User: The target is LolD, the ATP-binding protein of the lipoprotein-releasing system in Gammaproteobacteria: MSNLIECRNLCKTYRDGLFDVQVLKGISFAMKRGEMISIIGASGSGKSTFLHILGTLDEASSGKIHFLNRDMMKLTSNEQAKIRNQHLGFIYQFHHLLIDFSILENVAMPLLISGMKVSQAKKEAKILLDKIGLNCCANKKPSQLSGGERQRVAIARALVNKPDLVLADEPTGNLDQSTALVIYDLIFELNKESDTAFLLVTHDAELASKMDQQFKMQDGLLIC

The starting nanobody is: EVQLQESGGGLVQAGGSLRLSCAASGSISNILLMGWYRQAPGKQREVVAVIYSDGNTDYVDSVKGRFTISRDNAKNTVYLQMNSLKPEDTAVYYCNVVWSSGGLKSEWGKGTLVTVSS

Predicted complex (target, then binder):
Amino acid sequence: MSNLIECRNLCKTYRDGLFDVQVLKGISFAMKRGEMISIIGASGSGKSTFLHILGTLDEASSGKIHFLNRDMMKLTSNEQAKIRNQHLGFIYQFHHLLIDFSILENVAMPLLISGMKVSQAKKEAKILLDKIGLNCCANKKPSQLSGGERQRVAIARALVNKPDLVLADEPTGNLDQSTALVIYDLIFELNKESDTAFLLVTHDAELASKMDQQFKMQDGLLIC
Amino acid sequence: EVQLQESGGGLVQAGGSLRLSCAASGSISNILLMGWYRQAPGKQREVVAVIYSDGNTDYVDSVKGRFTISRDNAKNTVYLQMNSLKPEDTAVYYCNVVWSSGGLKSEWGKGTLVTVSS
């Protein structure tokens, strides 16, 4: 069975004023459908940069990435946006909900962007809100929710389009421990119900220890 | 910095027509979705019409056949032609744009009041 996503010798360098800072120093990685994989590492190790490059939110300086048997480095900006909308889900440490939209509208937005009719997009978003225990909050705005509730909404948004791969960047990083456990359990339940792969980057070793595989990132390198 | 400016609201008798427009200022590329929403006094804001990136449109049932959304991509402007207006169409109408710029971005207009008298 072919890999869902695969990269080879992935490098990233940023220019910081007059100096180059190499953040990723040659990463090779592969992942199959339905896998739950974590990457642990200290702040500044390159975890978020790696995740964002795999998700086409940033560009690699060199290397290759294949996703769904397509060379991601050769796609146009429009093709990458379509891949992000249809095949990828994103969970961020700081949820990034659209603050002036309702919770229901936030969860429905990926479906609306894909061209789904408004009534159907809202219907599917409501089903997912009910699954995460927030149907009563559908008409609220993000400012009316707790941090844990906002993160559950962000998870629902990431999954509403039924993506092949969810990329999670410190999904519990700004939550207290009890709330983090709730989010963790939700992620595992949603993975169990689908063939969706999850790649989580985190510095939380306890969360990482519960995944199918665990990798460590140190100084821009991936260590097994 | 994206700002939206609605125009075209006002007072109109039932059965009349209005045309709302909403121009986006600033440089926007990769527009993903544009739409009109409305909020009547004491009611939740509701979607009225959307226009997708491929030019297809969708409407709430209460306005189908009476309202038409359209856009001018060169001017980043969205329009709402409202015909056969009814008193229940009275609301503040807001335009919204969703676009991609390193992630999803959204902006709302300040709203324009439409009052339909019986």

Where do they meet?

Advisor: The nanobody covers a hydrophobic patch formed by LolD's Leu98, Phe101, Met109, Leu112, Ile113 and Val118, and its framework Arg45 makes a salt bridge with target Glu105. Numbering is sequential, without an antibody scheme. All structures and binding effects here are predictions, not experimental findings.

User: Does the nanobody bind more tightly or more loosely with tyrosine in place of Ile31?

Advisor: More tightly, by prediction, so this mutant becomes the baseline. Neither side chain at this CDR1 position keeps steady contact with LolD. Binder Leu104 gains contact with target Met109, so the benefit may be indirect.

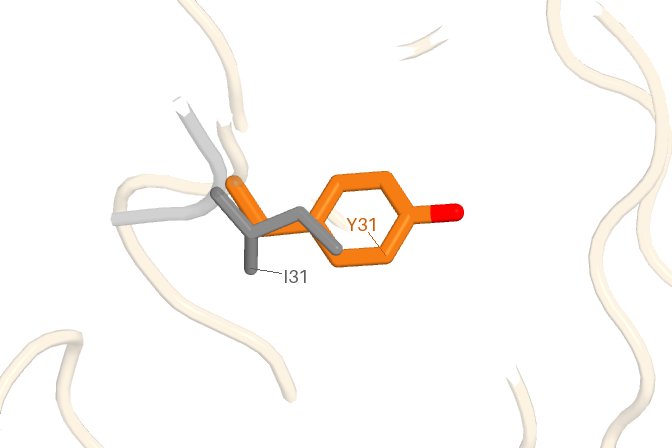
Tyrosine (orange) in place of Ile31 (gray), with no target residue, otherwise blue, near enough to draw. Each close-up shows one of several predicted models, with close polar atoms joined by dashes; a bond that most other predictions lack is treated as absent in the text.

User: Is it a better binder with tryptophan in place of Leu104?

Advisor: No, the two are predicted to be on par, and leucine stays. Both CDR3 side chains rest against target Met109 and Ile113. The larger ring also reaches Pro110, without evident benefit.

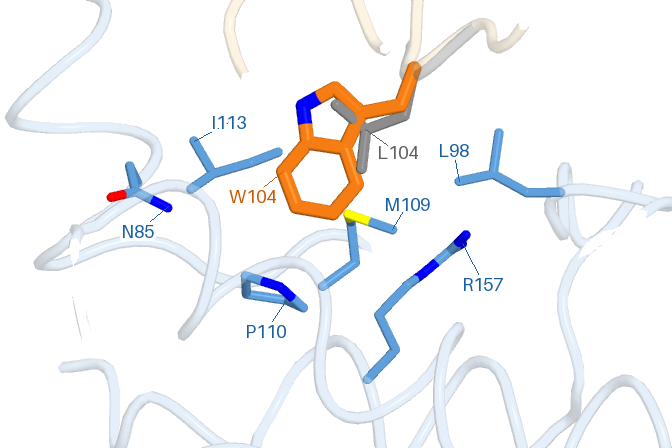
Tryptophan in place of Leu104, near target Met109, Pro110 and Ile113.

User: Does asparagine in place of Asp54 give LolD a stronger partner?

Advisor: No, a far weaker one is predicted. This CDR2 aspartate has no lasting target contact, yet with its neutral counterpart the nanobody cannot be placed reliably. The contacts do not explain why.

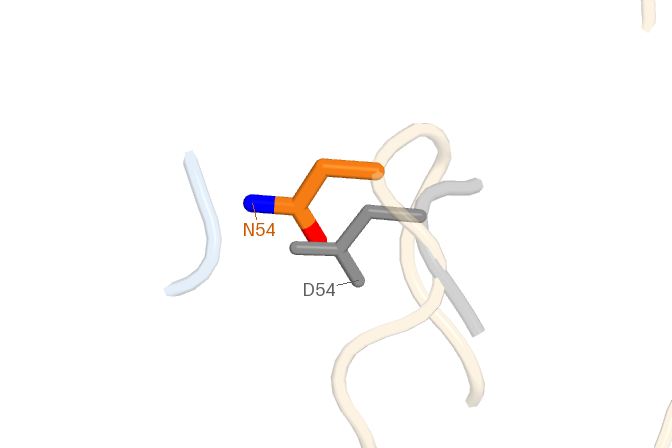
Asparagine in place of Asp54, with no target residue near enough to draw.

User: Does glutamate in place of Asp58 improve binding?

Advisor: No, predicted binding is much worse. In CDR2, Asp58 lies against target Lys117 and Val118 and hydrogen-bonds to the Val118 backbone. The mutant has no dependable pose. Glutamate keeps the charge, so its extra length probably spoils the fit.

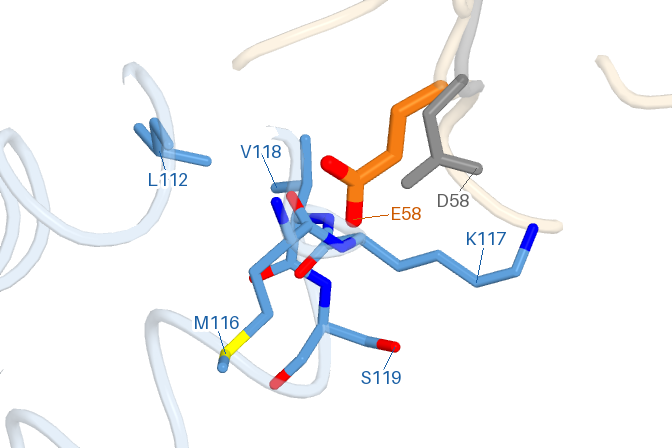
Glutamate in place of Asp58, overlaid on the baseline pose beside target Lys117 and Val118.

User: Does leucine in place of Lys105 leave affinity intact?

Advisor: No, computed affinity drops sharply. Either CDR3 residue only grazes target Leu98. Binder Asp58 stops packing against target Val118, but that hardly explains so large a loss.

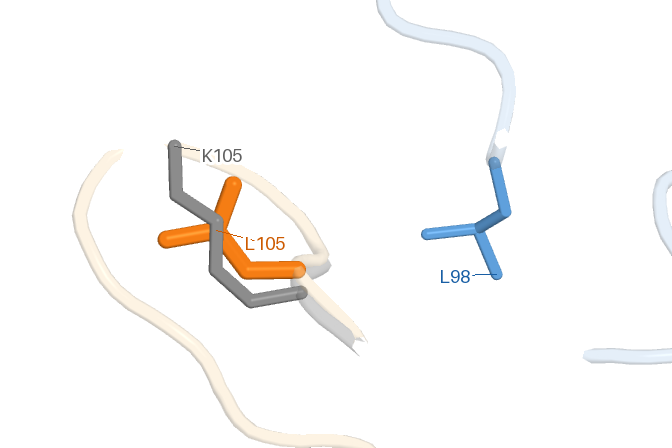
Leucine in place of Lys105, near target Leu98.

User: Is binding tighter or looser with histidine in place of Tyr52?

Advisor: Neither; modelled binding is about the same, so the baseline stands. The CDR2 tyrosine contacts target Leu112 and Gly115 and hydrogen-bonds to the Met116 backbone. Histidine lies along target Ile113, Ser114 and Gly115 and bonds to the Ile113 backbone, apparently an even exchange.

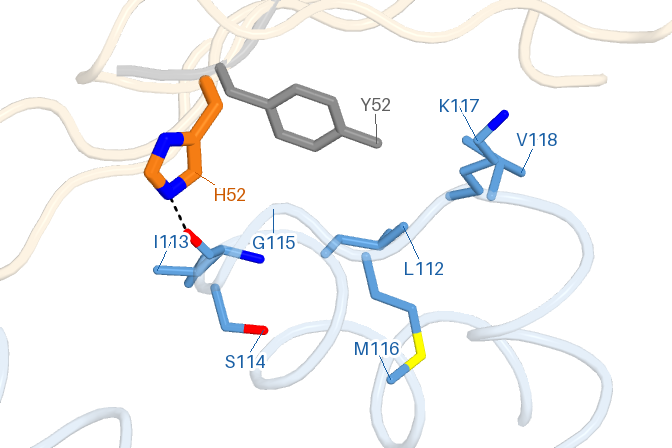
Histidine in place of Tyr52, beside target Leu112 through Val118.

User: Does asparagine in place of Val50 make a better binder?

Advisor: No, a much poorer one is expected. Val50 in CDR2 meets target Val118, and the mutant finds no convincing placement. A polar amide may be costly against that hydrophobic neighbour.

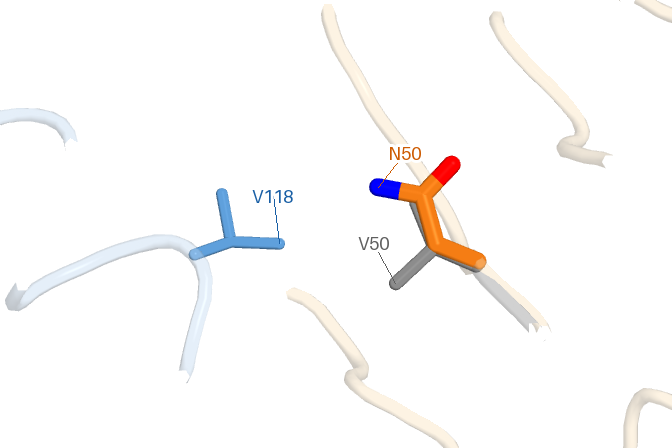
Asparagine in place of Val50, overlaid on the baseline pose near target Val118.

User: Does LolD gain a stronger partner with lysine in place of Tyr52?

Advisor: No, a weaker one, by prediction. Lysine keeps only the contact with target Gly115, while binder Val50 and Ser106 lose target Val118 and Phe101, respectively. A flexible, charged chain may suit this largely nonpolar edge poorly.

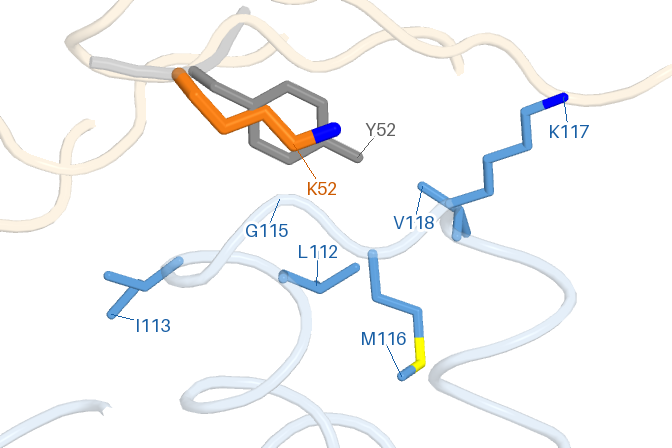
Lysine in place of Tyr52, near target Leu112, Gly115 and Met116.

User: Does leucine in place of Gly102 improve binding?

Advisor: No, it makes modelled binding far worse. The CDR3 glycine just brushes target Tyr92, whereas leucine presses against Tyr92 and His96. Since the added contact does not help, the loop may need glycine's backbone freedom.

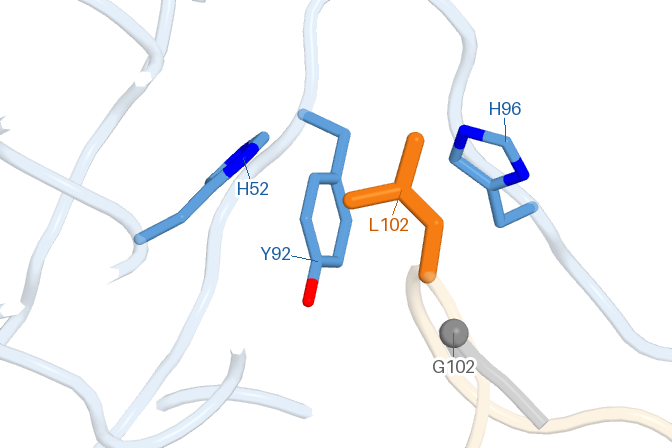
Leucine in place of Gly102, near target His52, Tyr92 and His96.

User: Is affinity preserved with tyrosine in place of Asp58?

Advisor: No, predicted affinity falls steeply. As with glutamate, no trustworthy pose emerges, suggesting that the hydrogen bond to target Val118's backbone needs aspartate's short reach.

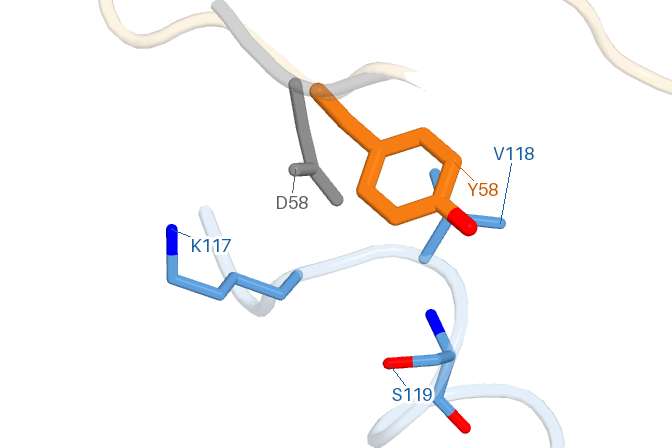
Tyrosine in place of Asp58, overlaid on the baseline pose beside target Lys117, Val118 and Ser119.

User: Does alanine in place of Leu32 tighten or loosen binding?

Advisor: It loosens predicted binding. The CDR1 leucine leans on target Ile113, which alanine seems too short to hold. Binder Val50 and Asp58 also lose packing with target Val118, and binder Asn96 with target Phe101. New contacts, from binder Asn30 to target Asn78 and binder Tyr31 to target Ala81 and Lys82, apparently cannot compensate.

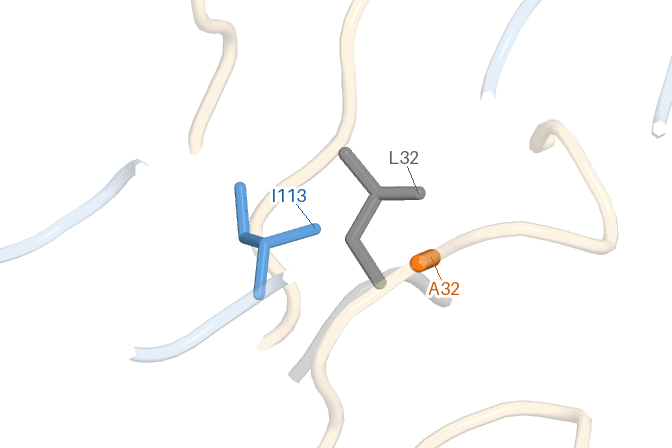
Alanine in place of Leu32, near target Ile113.

User: Is the mutant with tyrosine in place of Val98 a better binder?

Advisor: No, it is computed to be far poorer. Val98 in CDR3 sits against target Met109, and the mutant's position on LolD is uncertain. The bulky ring probably crowds the hydrophobic patch.

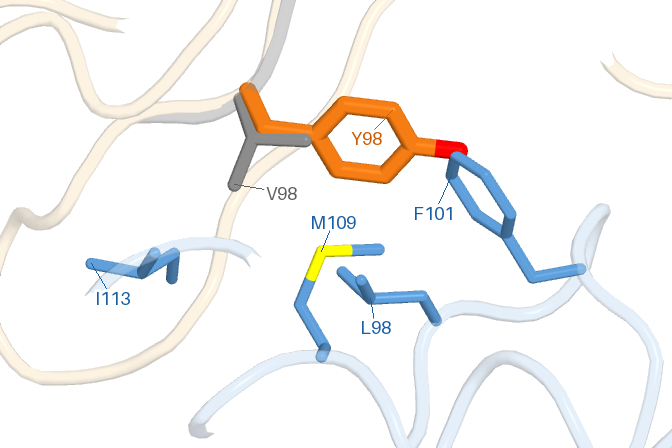
Tyrosine in place of Val98, overlaid on the baseline pose near target Phe101, Met109 and Ile113.

User: Does valine in place of Tyr52 make a stronger partner?

Advisor: Yes, a stronger one is predicted, and it becomes the baseline, retaining Tyr31. Valine gives up tyrosine's hydrogen bond and only skims target Leu112, Ile113 and Gly115. Binder Val50 and Ser106 lose the same contacts as in the lysine mutant, but binder Arg45 is no longer close to target Lys141. Reduced charge repulsion or an easier fit might help, though the contacts give no clear answer.

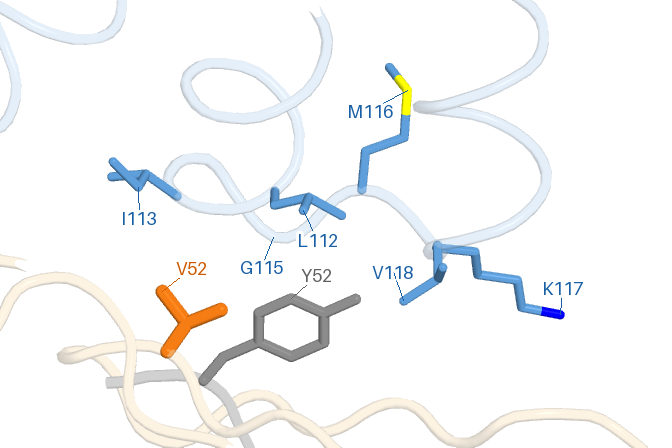
Valine in place of Tyr52, near target Leu112, Ile113 and Gly115.

User: Does proline in place of Leu104 improve on that baseline?

Advisor: No, it is predicted to be roughly neutral, so leucine remains. Proline trades target Met109 and Ile113 for Tyr92, His96 and Leu98. Binder Val47 and Val98 pick up target Val118 and Phe101, respectively, so gains may balance losses.

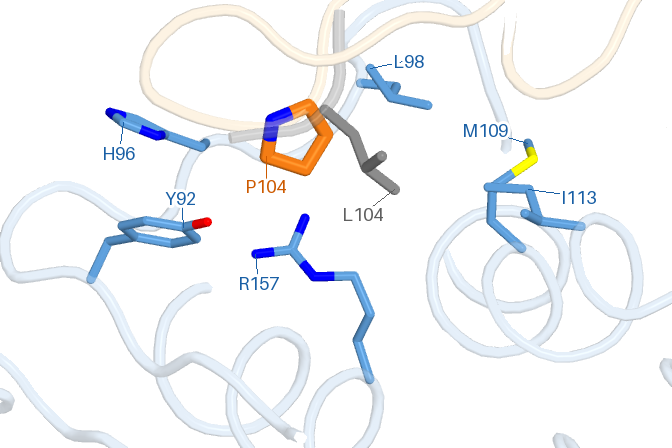
Proline in place of Leu104, near target Tyr92, His96, Leu98, Met109 and Ile113.

User: Does affinity hold with lysine in place of Leu33?

Advisor: No, expected affinity drops greatly. Leu33 in CDR1 nestles against target Leu112, and the mutant has no reliable pose. Burying a charge there is the likely problem.

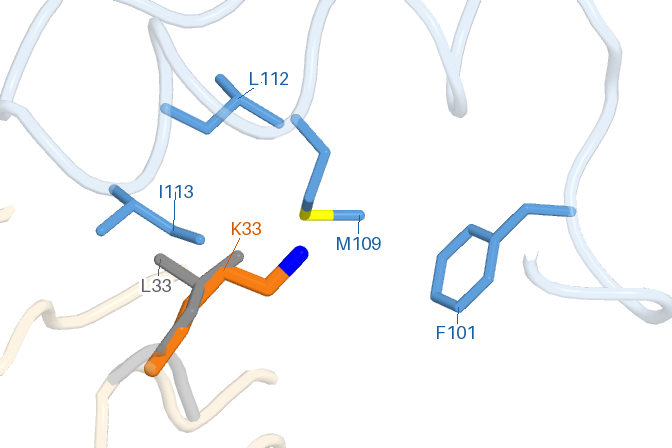
Lysine in place of Leu33, overlaid on the baseline pose near target Met109, Leu112 and Ile113.

User: Is binding tighter or looser with serine in place of Gly103?

Advisor: Tighter, by prediction, and the mutation joins the baseline. The CDR3 glycine scarcely reaches target Tyr92 and His96. Serine contacts both and hydrogen-bonds to His96, while binder Gly102 gains a backbone hydrogen bond to target Tyr92. A small hydroxyl side chain seems well matched to these polar rings.

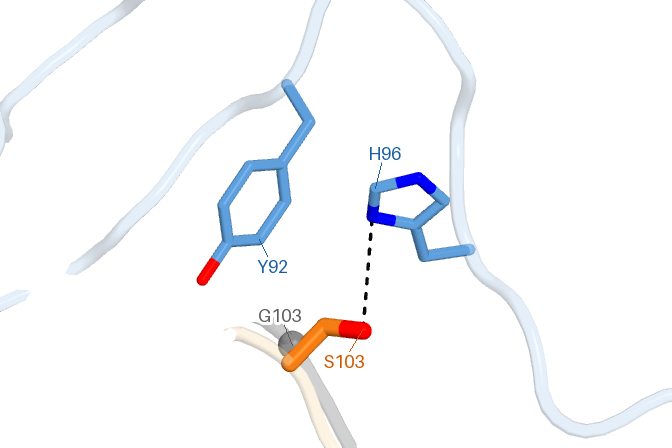
Serine in place of Gly103, beside target Tyr92 and His96.

User: Which design is best overall?

Advisor: The one combining Tyr31, Val52 and Ser103. It is predicted to bind far better than the start, with a confidently modelled interface. Binder Arg45 is again near target Lys141, so separating them appears unnecessary.

Its sequence is: EVQLQESGGGLVQAGGSLRLSCAASGSISNYLLMGWYRQAPGKQREVVAVIVSDGNTDYVDSVKGRFTISRDNAKNTVYLQMNSLKPEDTAVYYCNVVWSSGSLKSEWGKGTLVTVSS

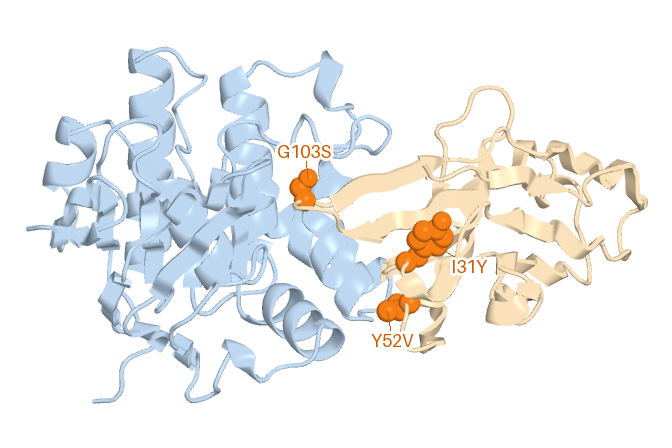
The final complex, with LolD pale blue, the nanobody pale orange and the changed side chains as orange spheres.

User: What does this target want from a binder?

Advisor: The predictions favor an aliphatic centre, with binder Leu32, Leu33, Val98 and Leu104 covering target Met109, Leu112 and Ile113, although position 104 also accepts tryptophan or proline. Binder Tyr37, Asn96 and Trp108 meet target Phe101, and binder Arg45 pairs with target Glu105, but no mutation tests these.

Around that centre, they favor short hydrogen-bonding groups: binder Asp58 at the target's Val118 backbone, and binder Ser103 at target His96. They also prefer tyrosine at binder position 31 and compact valine at 52.

In the nanobody, they disfavor lysine at 33 or 52, a polar amide at 50, extra bulk at 58, 98 or 102, and shortening Leu32. Asp54 and Lys105 also appear worth keeping, despite having little contact with LolD.